Mutating a nanobody against a flavodoxin-like protein

The target is a flavodoxin-like domain-containing protein from Bacillota, possibly one domain of it, with the sequence: MEHDINLNIHYTAPKEVWEKIDTVYLSMPYWAGDKNGPRWMGKDIDLWASVEPSGIQIAGTMPNDIWEGWYALLKKRLTEVLGYEIGEPEEGYDFKYFD

The binder is a nanobody (VHH) that starts as: QWQLVESGGGLVQAGGSLRLSCTASGFTVSSKVMGWYRQTAGNEREWVAFIHWDGTDLYADSVKGRFTISRDNAKNTVYLQMNSLKPEDTAVYYCATLVVSDGGRSSYWGQGTPVTVSS

Residues are numbered sequentially along each chain, not by an antibody scheme. The site on the target is mostly helical. One stretch presents the charged E16, E19, K20 and D22 beside the uncharged T23, V24, L26 and S27. Another supplies K76, R77, E80 and V81, and a loop adds W31, D34 and K35. The nanobody meets this surface mainly through its CDR2 and CDR3 loops, helped by V33 in CDR1 and W47 in the framework.

Each step mutates the best design so far and is judged against it. All structures and effects are computational: a prediction, not an experiment, decides each outcome.

The first step, F50K in CDR2, is predicted to be strongly deleterious. The binder's F50 rests against target T23 and L26, and with lysine there the complex can no longer be modelled reliably. A likely reason is that a flexible, charged side chain is a poor cover for this largely nonpolar patch.

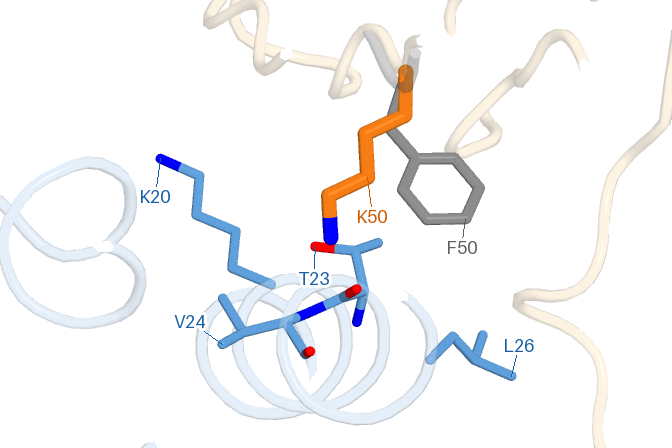
F50K is laid onto the earlier design's pose near target K20, T23, V24 and L26, with the old side chain gray, the new one orange and target residues blue. In every panel, a dashed line is a polar contact in that particular model; the text follows the consensus of the predictions, so the two can differ.

Next, F50L and D54K together are predicted to impair binding severely, and again no dependable pose emerges. The pair removes the ring from target T23 and L26 and reverses the charge of binder D54, which forms a salt bridge with target K20. Either change could be responsible.

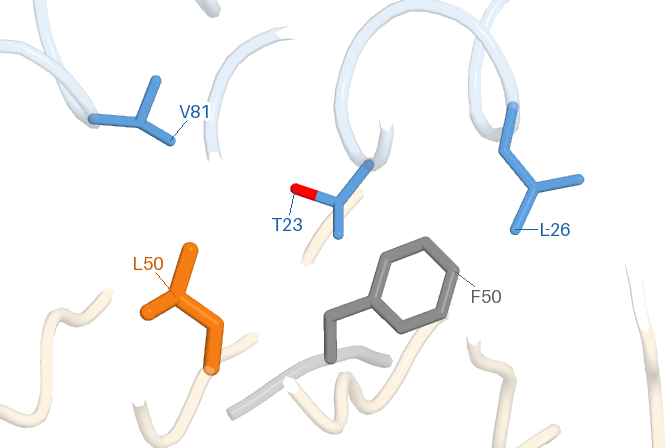
F50L is shown with target T23, L26 and V81.

F50L alone also has a large negative predicted effect, so this mutation is enough to do the damage. The variant's placement is too uncertain to read contacts from. Since leucine is nonpolar too, we can infer that target T23 and L26 call for more than hydrophobicity, perhaps the breadth of a flat ring.

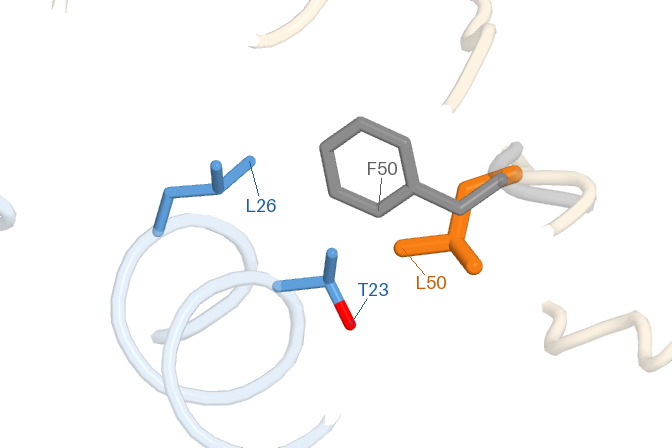
F50L is shown beside target T23 and L26.

D54Y is predicted to be highly damaging. It exchanges the carboxylate that pairs with target K20 for a bulky neutral ring, and leaves no trustworthy model of the complex. The lost charge pairing is a plausible cause, though crowding may contribute.

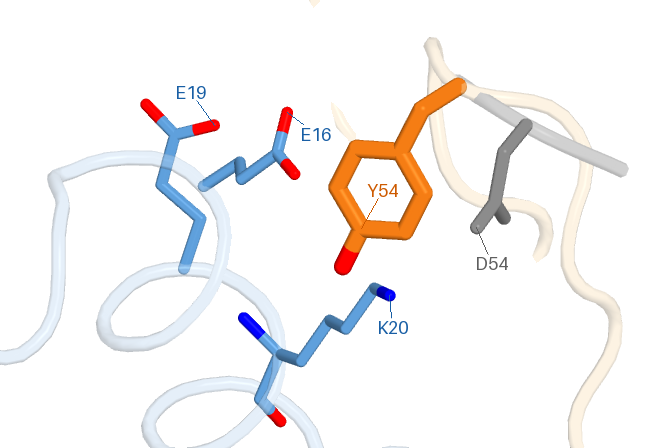
D54Y appears with target E16, E19 and K20.

In CDR3, S107L is predicted to boost binding greatly. The serine has no consistent contact, whereas the leucine reaches target L26. Elsewhere, binder T56 gains a hydrogen bond to target K20, and binder D61 loses its salt bridge to target R77. The benefit probably comes from the two leucines shielding each other from water. S107L is carried forward.

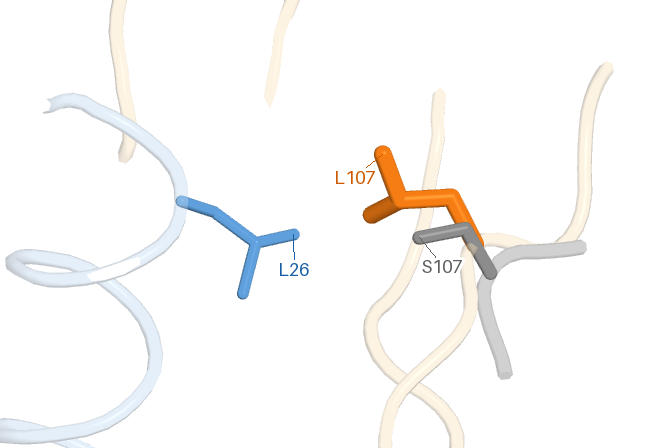
S107L is shown next to target L26.

G103H is predicted to be neutral. Glycine only grazes target D34, and histidine does no more than brush D34 and K35. The added side chain seems to find little to hold at this edge of the interface, and the design keeps its glycine.

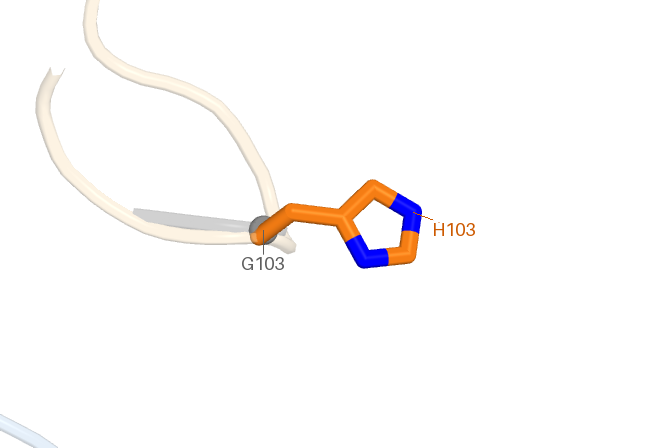
G103H is shown with no target residue close enough to be drawn.

Back in CDR2, H52L is predicted to be beneficial. Histidine lies against target K20, T23 and V81 and hydrogen bonds to T23, while leucine keeps only K20 and V81. Its neighbours adjust: binder F50 reaches target S27, W53 reaches target E19, and the backbone of Y59 hydrogen bonds to target R77. Binder T56 loses its bond to target K20, and binder K64 loses a salt bridge with target E80.

A hydrogen bond at an interface replaces bonds to water, so giving one up can cost little, and here a better fit of the surrounding residues may outweigh it. H52L joins S107L in the best design so far.

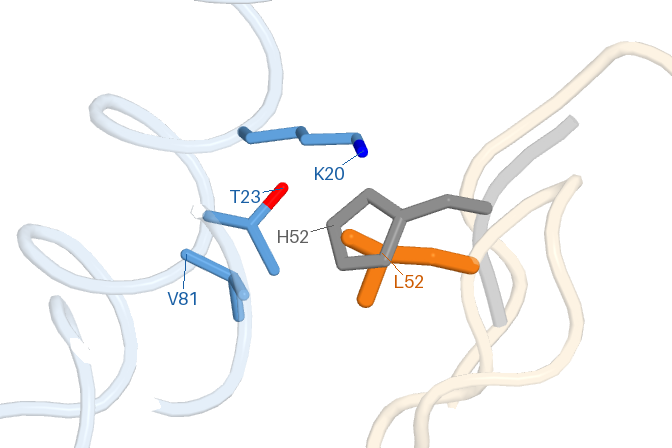
H52L is shown among target K20, T23 and V81.

For F50M with G104R, the predicted effect is negative. Methionine holds on to target T23 and L26 but not S27, and binder R105 loses contact with target L26. The new arginine, like the glycine before it, merely skims target D34. A preference for a ring at binder position 50 would fit the earlier steps, but replacing a flexible glycine could also disturb CDR3.

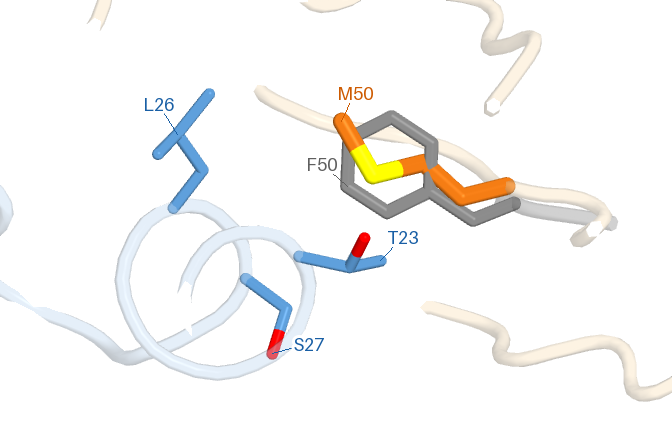
F50M appears with target T23, L26 and S27.

The pair F50Y and L52Y is predicted to be tolerated, with no clear gain. Binder Y50 touches target T23 and hydrogen bonds to its backbone, but gives up L26 and S27. Binder Y52 keeps target K20 and V81 and adds packing and a hydrogen bond at T23. Nearby, binder L58 and L98 gain contacts while T56, Y59 and R105 lose some. The gains and losses appear to cancel, and neither tyrosine is kept.

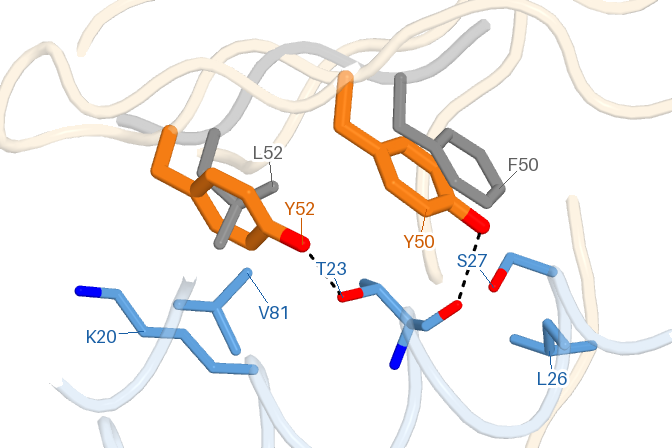
L52Y and F50Y are shown with target K20, T23, L26, S27 and V81.

Combining L52F with L98W is predicted to diminish binding. Phenylalanine adds target T23 to the contacts of position 52. In CDR3, L98 sits loosely by target E19, D22, T23 and L26, and tryptophan presses on the last three and hydrogen bonds to T23. However, the binder loses the contacts of F50 with target S27, Y59 with target R77, and R105 with target L26, while K64 regains its salt bridge to target E80. Larger side chains may win their contacts by displacing their neighbours.

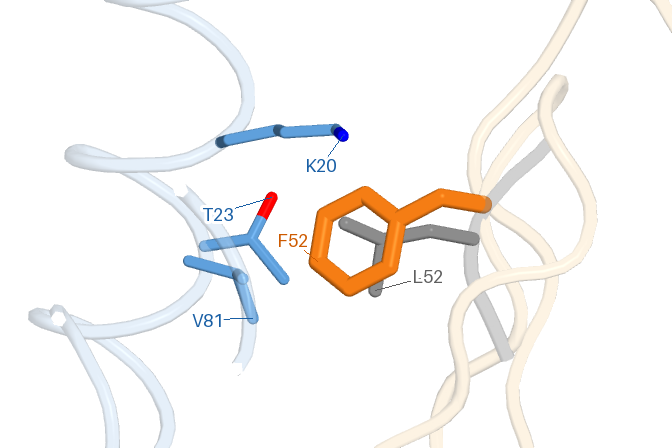
L52F is shown against target K20, T23 and V81.

W53T together with R105L is predicted to be deleterious. Binder W53 spreads over target E16, E19 and K20, and threonine makes no lasting contact there. Leucine at 105 loses the salt bridges to target D22 and D34, yet still lies against D22, L26 and D34 and keeps the backbone hydrogen bond to D34. Both mutations remove interactions, so this step cannot tell us which loss matters.

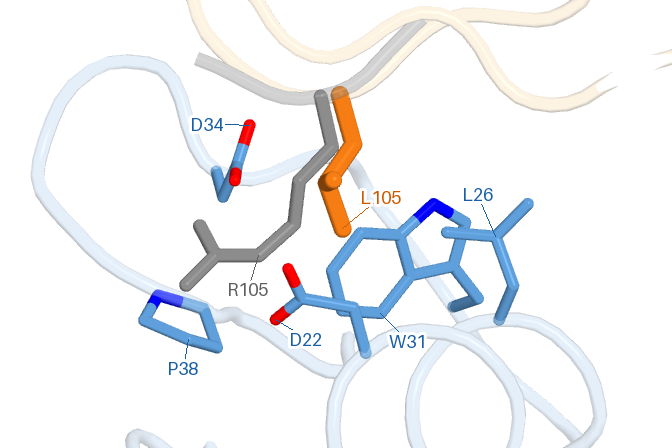
R105L appears with target D22, L26, W31, D34 and P38.

L98F plus G104Y is predicted to be severely damaging. Phenylalanine settles on target L26, and tyrosine on target D34 and K35. Meanwhile binder F50 loses L26, and binder R105 loses both its packing and its salt bridge with D34. Each new ring seems to compete for a target residue that the binder already engages.

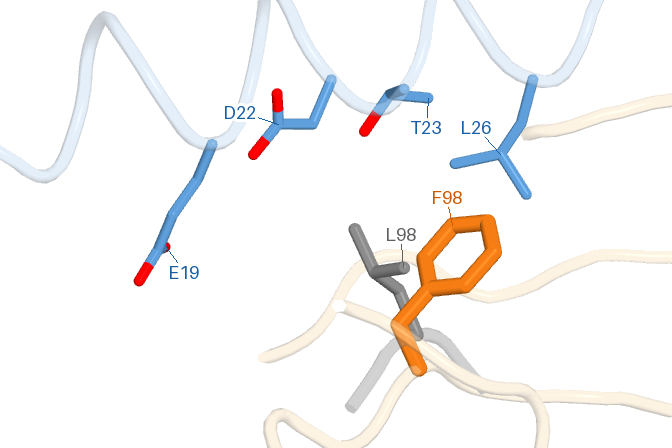
L98F is shown near target E19, D22, T23 and L26.

W53Y, a single mutation, is predicted to diminish binding sharply. Tyrosine makes a hydrogen bond to the backbone of target E16, but the packing across E16, E19 and K20 disappears. Glutamate and lysine have nonpolar stems beneath their charged tips, and the double ring of tryptophan probably covers these in a way that a smaller side chain cannot.

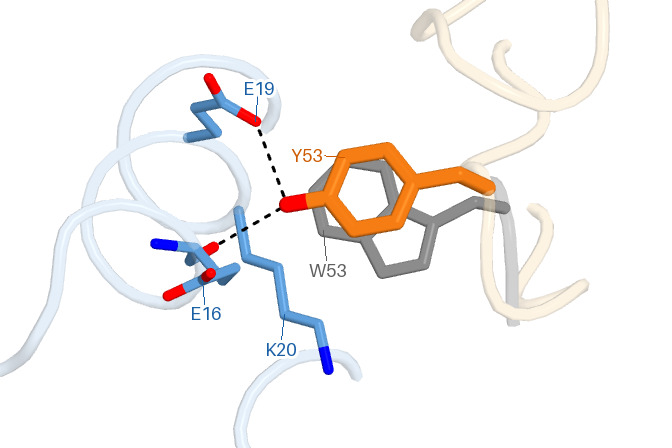
W53Y is shown beside target E16, E19 and K20.

The predicted effect of L98I is negative. Leucine's light touches on target E19, D22, T23 and L26 give way to firmer contact with L26. The contacts do not explain the decline, although isoleucine branches closer to the backbone and may fit this position less comfortably.

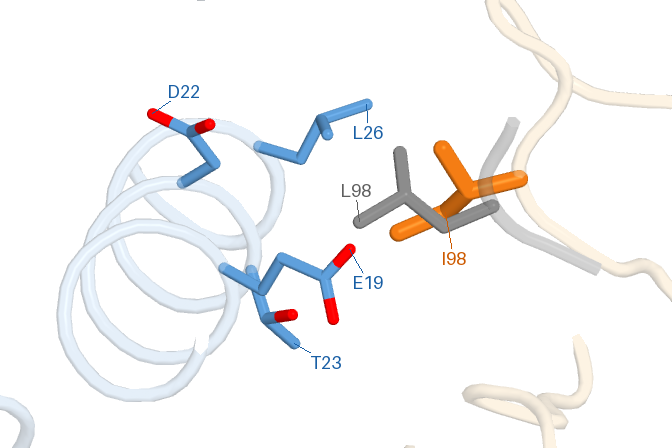
L98I appears with target E19, D22, T23 and L26.

L52E and R105H, made together, are predicted to impair binding greatly. Glutamate touches target K20 and hydrogen bonds to T23, but leaves V81 and forms no salt bridge with the lysine. Histidine replaces the salt bridges to target D22 and D34 with hydrogen bonds. The contacts that binder F50, W53 and Y59 gained with H52L also vanish. An unpaired charge at position 52 could be costly, but its share cannot be separated from that of R105H.

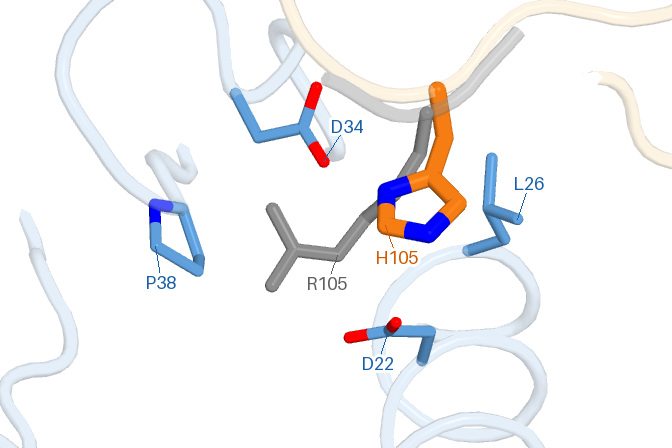
R105H is shown with target D22, L26, D34 and P38.

L58W is predicted to be strongly deleterious. Leucine sits against target R77 and V81, and tryptophan extends this to T23, V24 and S27, with a hydrogen bond to E80. At the same time, binder L52 loses target K20, W53 loses target E16, and the salt bridge from D54 to target K20 breaks. The large ring apparently levers the rest of CDR2 away, which is why a mutation must be read across the whole interface.

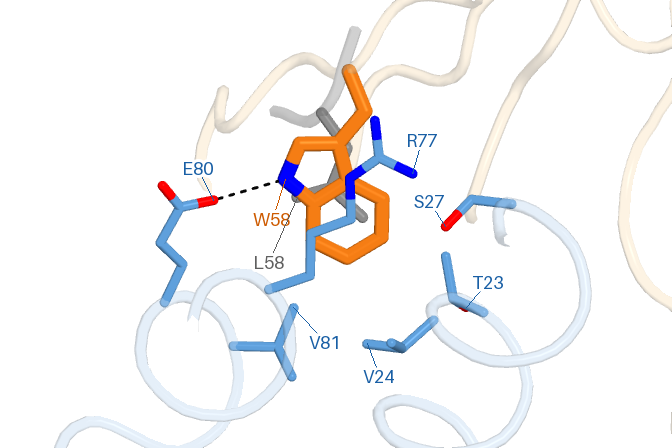
L58W is shown among target T23, V24, S27, R77, E80 and V81.

In CDR3, V100Y is predicted to be advantageous. Valine scarcely reaches target D22, whereas tyrosine lies along E19 and D22 and hydrogen bonds to D22. Here the larger side chain seems to fill free space, since no contacts are lost elsewhere. V100Y is carried forward with H52L and S107L.

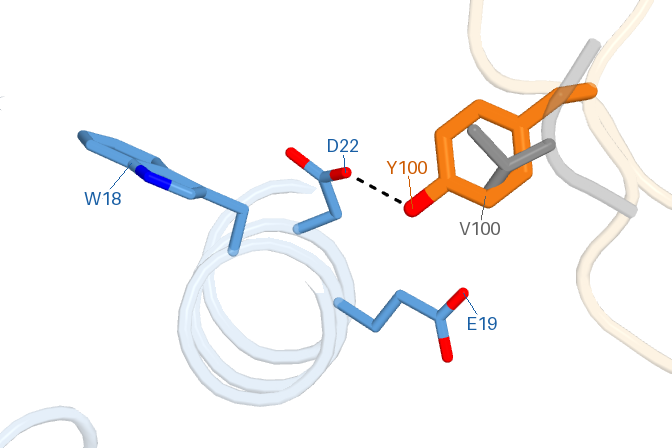
V100Y appears beside target W18, E19 and D22.

At the same position, Y100K is predicted to impair binding. Lysine still touches target E19, but loses the packing and hydrogen bond at D22 and forms no salt bridge with either acid. Opposite charge alone seems to be worth less here than a rigid ring with a well-placed hydroxyl, and the tyrosine stays.

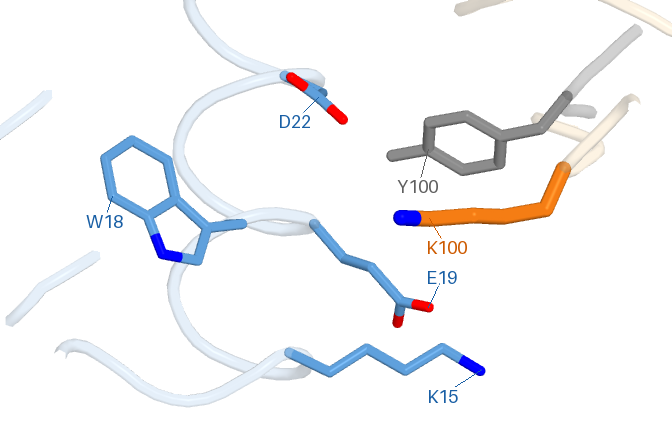
Y100K is shown with target K15, W18, E19 and D22.

D57T with R105V is predicted to improve binding. Binder position 57 has no stable contact before or after. Valine at 105 gives up arginine's salt bridges to target D22 and D34 and its reach to W31 and P38, while retaining the packing against D22, L26 and D34 and the backbone hydrogen bond to D34. These contacts do not account for the gain, and neither mutation is tested alone. They do suggest that the salt bridges are dispensable in this setting. Both mutations are kept.

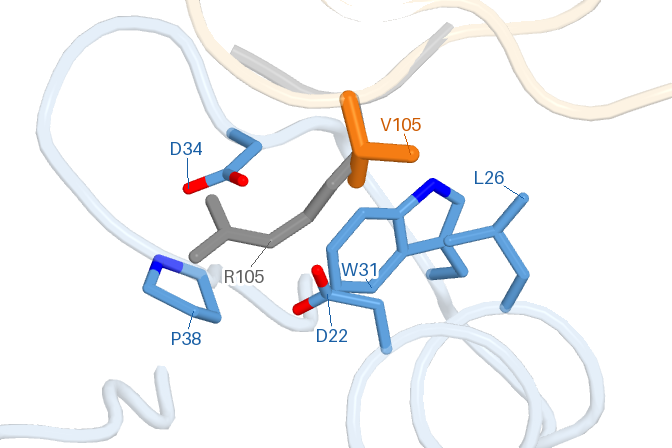
R105V is shown near target D22, L26, W31, D34 and P38.

The best design overall carries H52L, D57T, V100Y, R105V and S107L, and is predicted to bind far better than the start. Its sequence is: QWQLVESGGGLVQAGGSLRLSCTASGFTVSSKVMGWYRQTAGNEREWVAFILWDGTTLYADSVKGRFTISRDNAKNTVYLQMNSLKPEDTAVYYCATLVYSDGGVSLYWGQGTPVTVSS

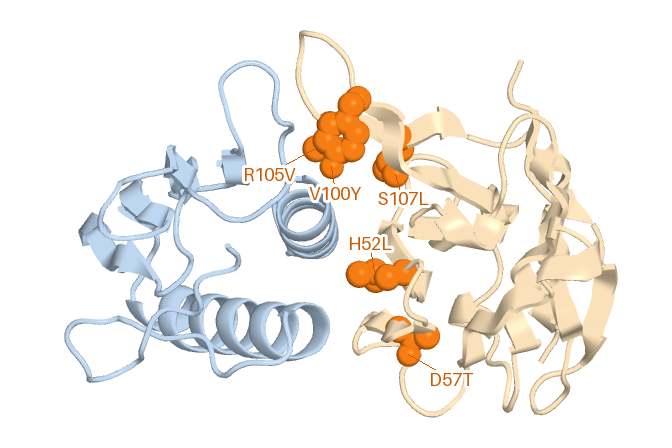
The whole final complex is shown with the target pale blue, the binder pale orange and the side chains that differ from the start as orange spheres.

Against this target, the predictions favor a binder that covers the patch around target T23 and L26 with closely fitting, mostly nonpolar side chains. In CDR2 they favor an aromatic ring at position 50 over that patch, leucines at 52 and 58 against target V81, tryptophan at 53 across target E16, E19 and K20, and aspartate at 54 to pair with K20. Tyrosines at 50 and 52 are tolerated as a pair.

In CDR3 they favor leucines at 98 and 107 beside target L26, and tyrosine at 100 to hydrogen bond with target D22. Position 105 keeps its backbone bond to target D34 with every side chain tried, and valine serves there, at least alongside threonine at 57.

The predictions disfavor removing the ring at binder position 50, shrinking 53, replacing the acid at 54, and relying on charge alone at 100. Variants with larger rings at 58 or 98 also fare poorly. Added bulk is favored where it reaches open target surface and leaves the central contacts in place.